# Mutating a nanobody against glutathione peroxidase

The target is a eukaryotic glutathione peroxidase.

Target sequence: MSAIAQLVEKTIAENVIAVFSKAYCPFCTRTKSLISTLPVKKEDVAILELDQMSNGSDIQDYLHKKTNQRSVPNVFVKQQHIGGNDDFHAAHSAGKIQKLLE

Starting nanobody, numbered sequentially rather than by an antibody scheme: QVQLVESGGGLVQAGGSLRLSCAASGRTDSIEIMGWFRRAPGKEREFVATIILGYGVTFYTDSVKGRFTISRDHAKNTVSLQMNSLRPEDTAVYYCAATDQIGSVTDVEAYKYWGQGTRVTVSA

Predicted starting complex, target first:
Amino acid sequence: MSAIAQLVEKTIAENVIAVFSKAYCPFCTRTKSLISTLPVKKEDVAILELDQMSNGSDIQDYLHKKTNQRSVPNVFVKQQHIGGNDDFHAAHSAGKIQKLLE
Amino acid sequence: QVQLVESGGGLVQAGGSLRLSCAASGRTDSIEIMGWFRRAPGKEREFVATIILGYGVTFYTDSVKGRFTISRDHAKNTVSLQMNSLRPEDTAVYYCAATDQIGSVTDVEAYKYWGQGTRVTVSA
């Protein structure tokens, strides 16, 4: 397993919520705003800003292989791949995110 | 049980360079992330640069990209910040920070251990 793959898997494994994000992206901002309303400790949320990283595109390549999604935001809750901003909001509206966080 | 000590701050003219160092001691084997934050007079601490130690992955705030370089000397448990092309707006107290979990590297609250700070003053 490459070092990038190990970093991605460790980030997902060690956090209740992991988001692969870009700081300039409005959809990523919306996802972060929704996360801020959830009953989860800040230390249990990892947000990696791929546009601020030395290896951001390599992470997107790995995420594409893992999930079939290259786009950001790329959201994981309790190690489950939720998807992008629209997927995350839909899952939240359906009560799925709340149930995963119980 | 982790202590961070910064060094290398000082007074420099705009366009100049400084190299900051942060030495970690104590139980350093669990540290996953080390980085630099800064606090300008009258402002809150802001993210500057961070490195995820086991993977060598670096992060920079936009205003320092291309000018600052964070690096690790793994033989000495030292992280350095090379600051080139310094500007007056880079004037701040620079803090070394570290934590034992990969998380939100730009969030001050994600870091458990902090140094005392080293002052950098960039004159016009």

None of these binders has been made or tested, so every structure and outcome is a computed prediction.

## Round 1: V57F

Binder Val57, in CDR2, rests against the target's helical Leu7. Would you call V57F a gain or a loss for binding?

Result: A predicted gain, and it becomes the parent sequence. Phe57 keeps that contact and adds target Ala3, Ile4, Met53 and Asn55. The ring probably fills a largely nonpolar patch that valine cannot span.

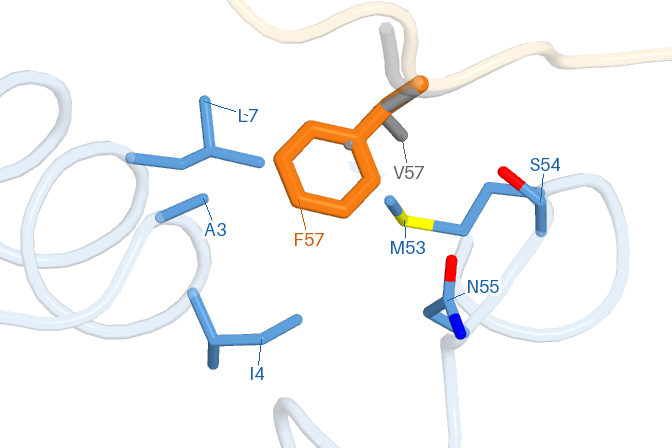
V57F near target Ala3, Ile4, Leu7 and Met53, with the old side chain gray, the new one orange and target residues blue. Here and below, any dashes link polar atoms that lie close in one sampled model; only those that persist from model to model count as bonds in the text.

## Round 2: F59R

Binder Phe59, in CDR2, lies against target Leu48, Gln52 and Met53. Is F59R neutral for binding?

Result: No, it is predicted to be severely detrimental, and we discard it. No reliable complex emerges. A charged group presumably suits this leucine and methionine surface poorly.

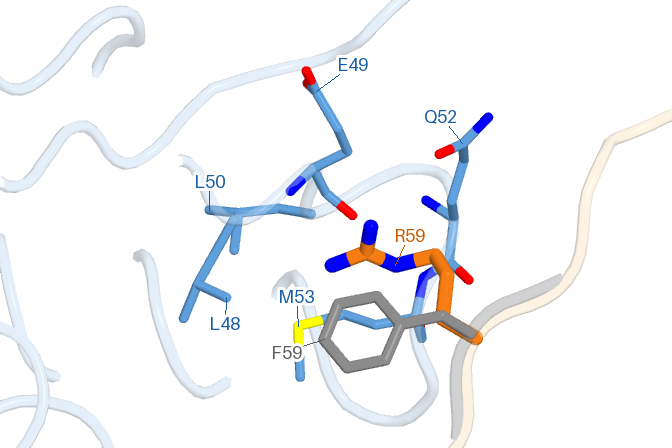
F59R overlaid on the parent's pose, near target Leu48, Gln52 and Met53.

## Round 3: I102N

Binder Ile102, in CDR3, touches target Leu7 and Lys10, while its backbone hydrogen-bonds to Asn15. Is the I102N variant a stronger binder?

Result: No, it is computed to be far weaker, and Ile102 stays. The variant cannot be placed with confidence, perhaps because a polar amide replaces a hydrophobic contact.

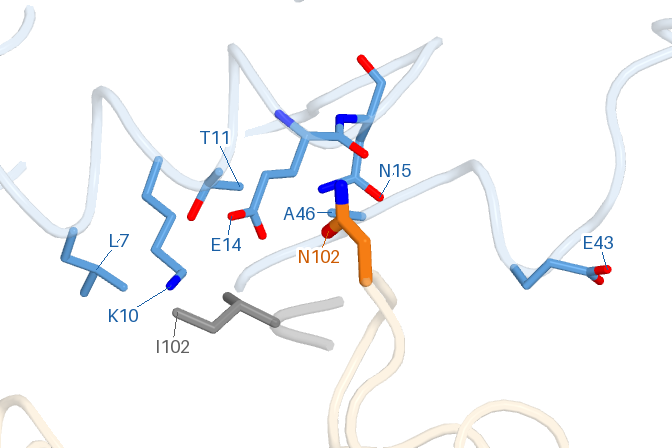
I102N overlaid on the parent's pose, near target Leu7, Lys10 and Asn15.

## Round 4: I102D

The same isoleucine, beside target Leu7 and Lys10, now becomes an acid. How would you describe the impact of I102D?

Result: Strongly negative in the prediction, so we drop it. The binding geometry is again uncertain. Any attraction to target Lys10 apparently cannot repay the lost nonpolar packing.

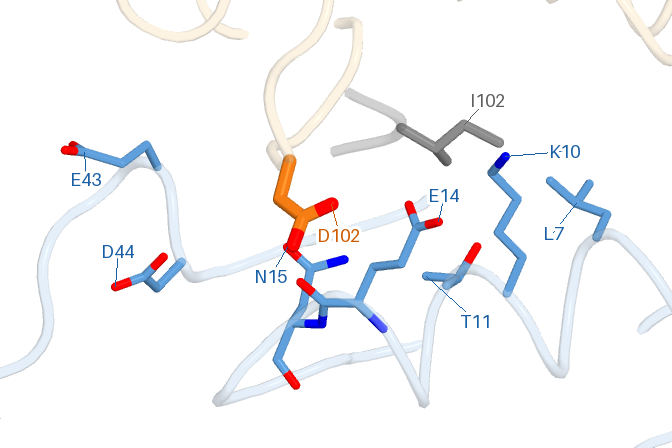
I102D overlaid on the parent's pose, near target Leu7, Lys10 and Glu14.

## Round 5: E32D

Binder Glu32, in CDR1, forms a salt bridge with target Lys10 and sits near the like-charged Glu14. Is E32D a gain or a loss, in your view?

Result: A large predicted loss, and Glu32 stays. There is no dependable structure to inspect, but aspartate, one carbon shorter, may struggle to reach the lysine.

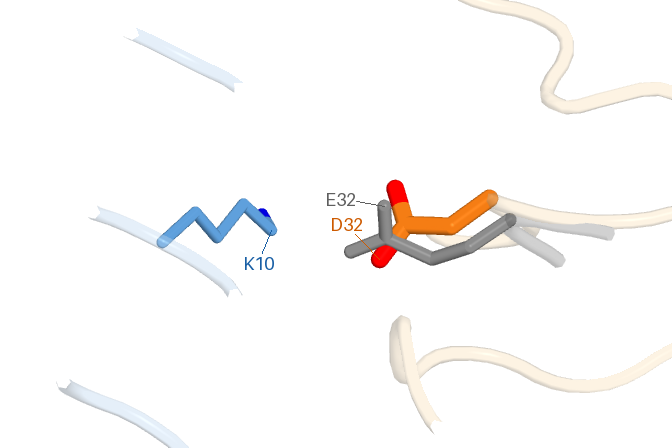
E32D beside target Lys10.

## Round 6: F57M

Binder Phe57 covers target Ala3, Ile4, Leu7, Met53 and Asn55. Is F57M a neutral change?

Result: No, it is modelled as detrimental, and we keep Phe57. Methionine retains those contacts except for Asn55. A flexible chain probably fills the patch less well than a broad ring.

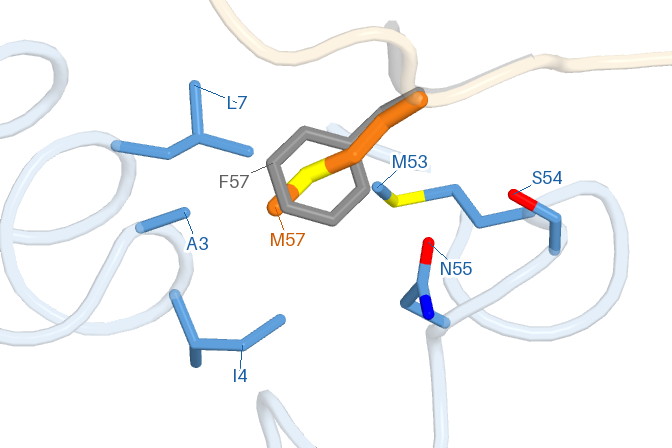
F57M among target Ala3, Ile4, Leu7, Met53 and Asn55.

## Round 7: T106N

Binder Thr106, in CDR3, only grazes target Glu49 and Gln52. Does T106N make a stronger binder?

Result: Yes, stronger by prediction, and it joins the parent sequence. Asn106 hydrogen-bonds to target Gln52, probably because its amide reaches farther than threonine's hydroxyl.

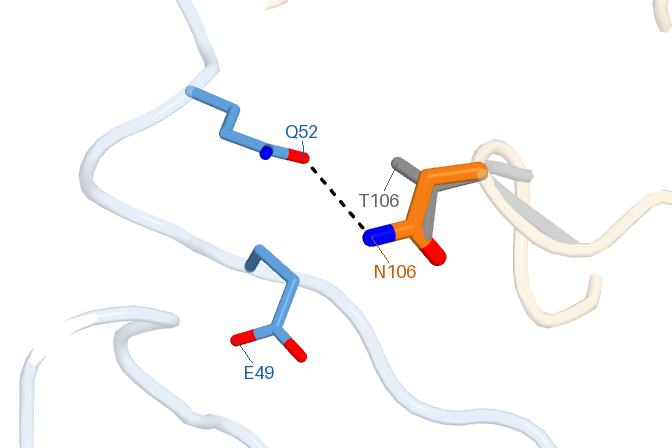
T106N beside target Glu49 and Gln52.

## Round 8: S104I

Binder Ser104, in CDR3, hydrogen-bonds to the backbone of Val45 and Ile47 on a target strand. What impact do you expect from S104I?

Result: Positive, as computed, and we carry it forward. Ile104 packs against both residues, and binder Gly103 gains a backbone hydrogen bond with target Ile47. Together these seem to outweigh losing serine's bonds and the one from binder Gln101 to target Asn15.

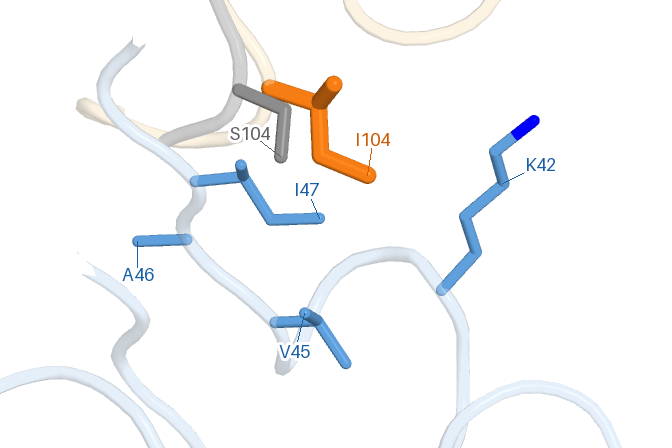
S104I beside target Lys42, Val45, Ala46 and Ile47.

## Round 9: I104R

Binder Ile104 now leans on target Val45 and Ile47. Would you judge I104R a gain or a loss?

Result: A predicted loss, leaving the parent sequence unchanged. Arg104 lies against target Lys42 instead, and binder Asp107 loses its salt bridge to that lysine. In this background, arginine appears to give up strand packing for little return.

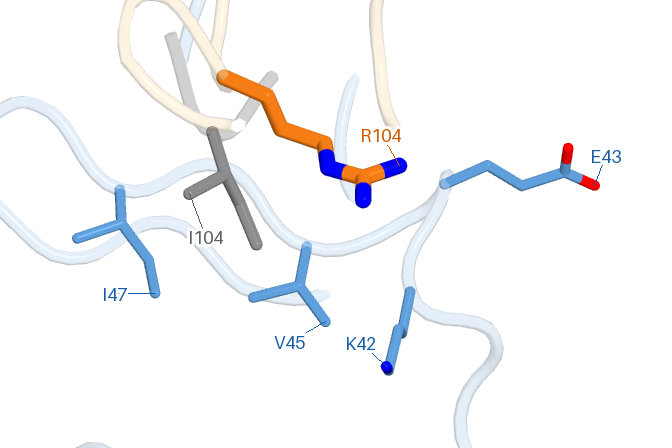
I104R beside target Lys42, Glu43, Val45 and Ile47.

## Round 10: F57L/T58S/I104R

Binder Phe57 covers the patch around target Leu7, binder Thr58 skims target Gln52 through Ser54, and binder Ile104 meets target Val45 and Ile47. Is F57L/T58S/I104R neutral?

Result: No, it is predicted to be very harmful, and we reject it. No trustworthy pose is found. I104R already hurts this parent alone, and losing the ring may add to that, but the shares cannot be separated.

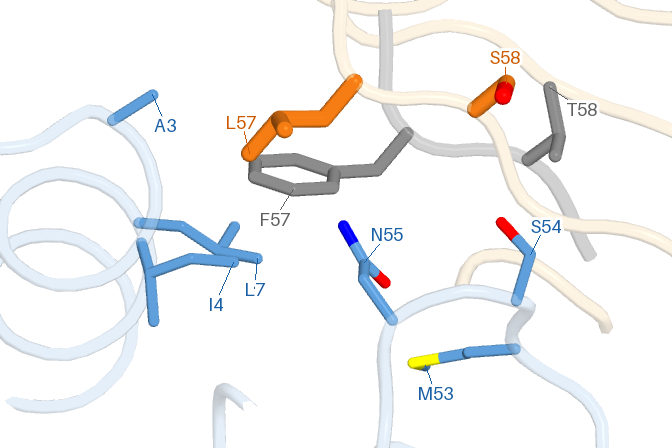
F57L/T58S near target Ala3, Ile4, Leu7, Met53 and Ser54.

## Round 11: E109D

Binder Glu109, in CDR3, makes a salt bridge with target Lys42. Is the E109D variant a stronger binder?

Result: No, it is expected to bind about as well, and Glu109 stays. Asp109 preserves the bridge, suggesting that this site accommodates either length of acid.

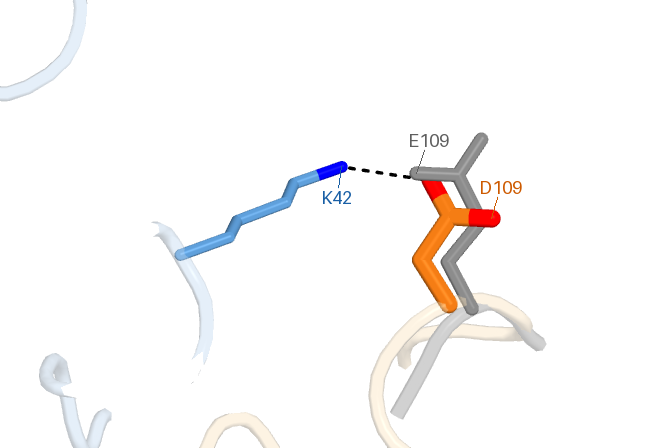
E109D beside target Lys42.

## Round 12: Q101K

Binder Gln101, in CDR3, hydrogen-bonds to the backbone of target Glu43. How does Q101K affect binding?

Result: Positively, by prediction, and it enters the parent sequence. Lys101 keeps that bond, forms a salt bridge with target Asp44, rests against Glu14, and hydrogen-bonds to Asn15 and the Glu14 backbone. A long, positive side chain plausibly suits this acidic neighborhood.

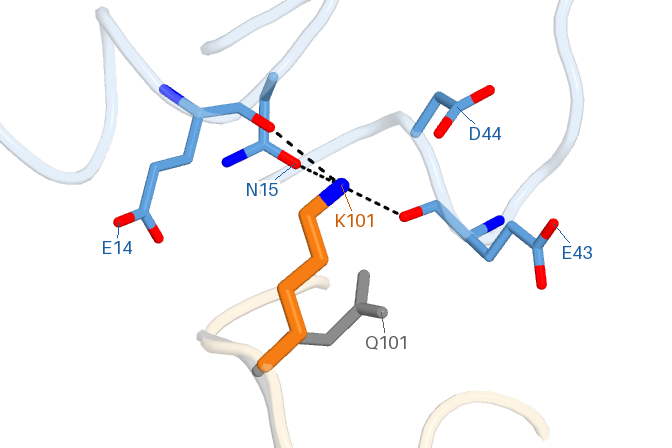
Q101K among target Glu14, Asn15, Glu43 and Asp44.

## Round 13: G103V

Binder Gly103 shares a backbone hydrogen bond with target Ile47. Is G103V a gain or a loss?

Result: A computed loss, so we set it aside. The backbone bond survives, while binder Lys101 loses its packing against target Glu14. These contacts offer no clear explanation.

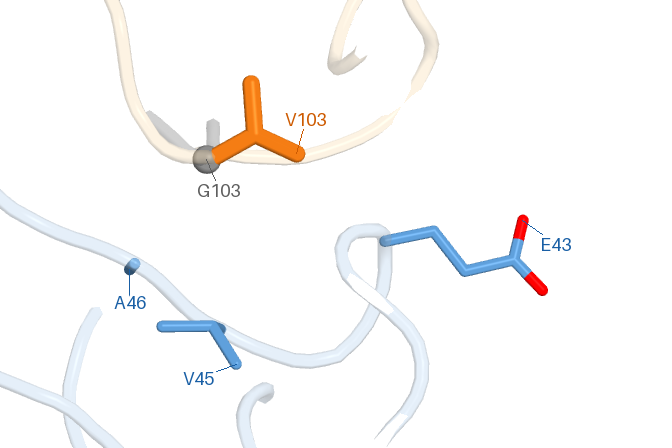
G103V beside target Glu43, Val45 and Ala46.

## Round 14: Y55F/G103T/K112D

Binder Tyr55, in CDR2, lies along target Gln6, Leu7 and Lys10. In CDR3, Gly103 bonds to target Ile47, and binder Lys112 has no lasting target contact. Is Y55F/G103T/K112D neutral?

Result: Yes, roughly neutral as modelled, and the parent sequence stands. All three positions behave as before, though binder Ile104 loses contact with target Lys42. Opposing effects could be cancelling.

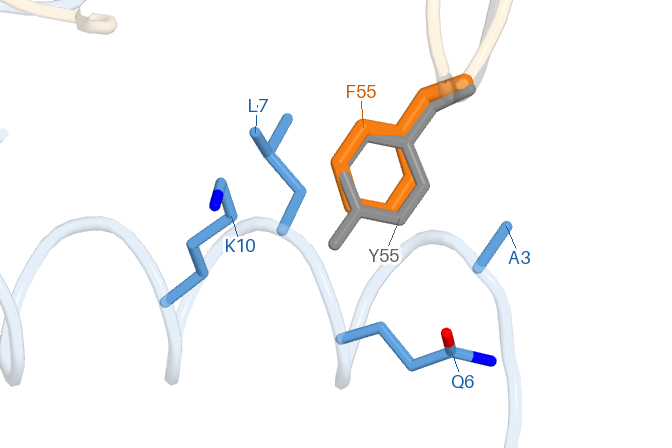
Y55F beside target Ala3, Gln6, Leu7 and Lys10.

## Round 15: I33V/Y55F

Binder Ile33, in CDR1, makes no consistent target contact, while Tyr55 meets target Gln6, Leu7 and Lys10. Does I33V/Y55F bind more strongly?

Result: Yes, according to the prediction, and both mutations are kept. Phe55 holds the same contacts, so the hydroxyl seems dispensable. Val33 remains unengaged, and binder Ile52 loosens from target Leu7. Nothing here explains the gain or credits either mutation.

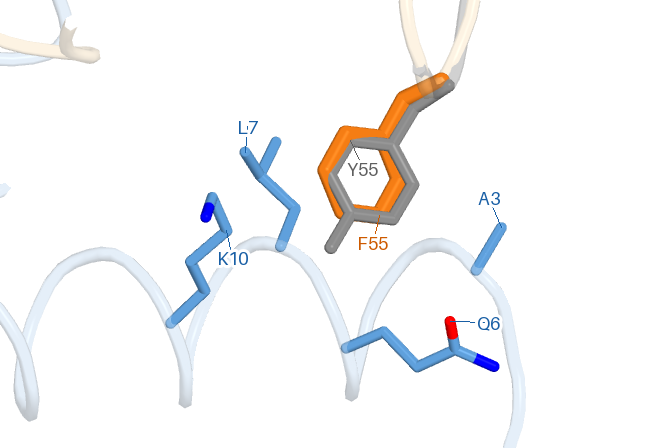
Y55F near target Ala3, Gln6, Leu7 and Lys10.

## Round 16: I52L/L53V/G103I

In the binder's CDR2, Ile52 just brushes target Leu7, and Leu53 has no steady partner. Binder Gly103 still bonds to target Ile47. How would you rate I52L/L53V/G103I?

Result: Negative, as computed, and we reject the set. Leu52 packs against target Leu7, but Ile103 only skims the target strand and loses the backbone bond, which may contribute.

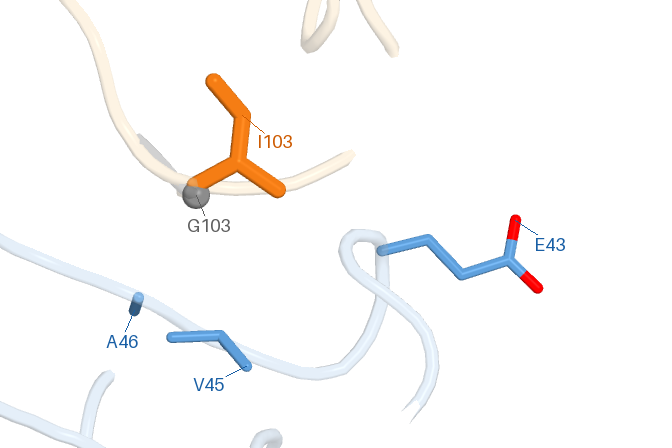
G103I beside target Glu43, Val45 and Ala46.

## Round 17: I52L/G103I/I104R

Binder Ile52 and Gly103 start from those same contacts, while Ile104 touches target Lys42, Val45 and Ile47. Is I52L/G103I/I104R a gain or a loss?

Result: A predicted gain, and all three are adopted. Leu52 meets target Leu7. Ile103 keeps the backbone bond to target Ile47 and packs against Glu43 and Ala46. Arg104 hydrogen-bonds to the backbone of target Lys42 and Val45 and lies along Lys42 and Ile47. In exchange, binder Phe59, Ile102 and Asp107 lose contacts with target Leu48, Lys10 and Lys42, respectively.

Each mutation has appeared in a losing variant, so context seems to matter. Positions 103 and 104 may settle against the strand together, though no round isolates that pair.

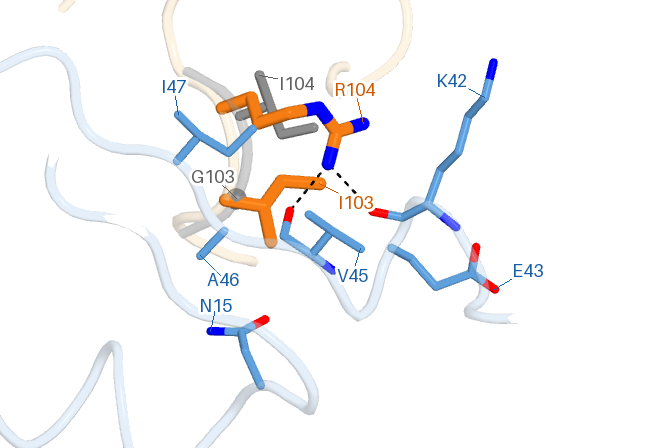
G103I/I104R beside target Lys42, Glu43, Val45, Ala46 and Ile47.

## What does this target want?

The best design comes from round 17 and is predicted to bind far better than the start. It carries I33V/I52L/Y55F/V57F/Q101K/G103I/S104R/T106N.

Final sequence: QVQLVESGGGLVQAGGSLRLSCAASGRTDSIEVMGWFRRAPGKEREFVATILLGFGFTFYTDSVKGRFTISRDHAKNTVSLQMNSLRPEDTAVYYCAATDKIIRVNDVEAYKYWGQGTRVTVSA

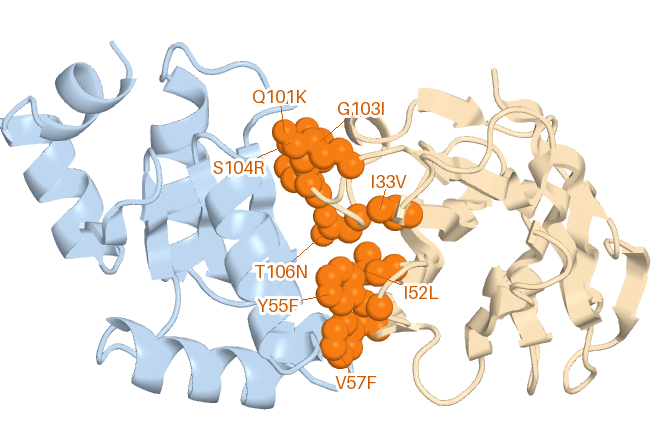
The final complex, with the target pale blue, the binder pale orange and the mutated side chains as orange spheres.

The predictions favor a hydrophobic CDR2 over target Leu7 and Met53, with aromatic rings at binder positions 55, 57 and 59, accompanied by Leu52. Nearby, binder Tyr60 and Asn106 hydrogen-bond to target Gln52.

They also favor complementary charges: binder Glu32 for target Lys10, either acid at 109 for target Lys42, and binder Lys101 for target Asp44. Along the target strand, they favor a backbone bond to Ile47 with packing beside it, from binder Gly103 and Ile104 or, better, from Ile103 and Arg104 in the Leu52 background.

They argue against shortening binder Glu32, giving up the rings at 57 or 59, or putting asparagine or aspartate at 102, even though Ile102 is not among the final design's steady contacts. Mutations at 103 and 104 are best judged together, since a side chain disfavored alone can belong to a favored combination.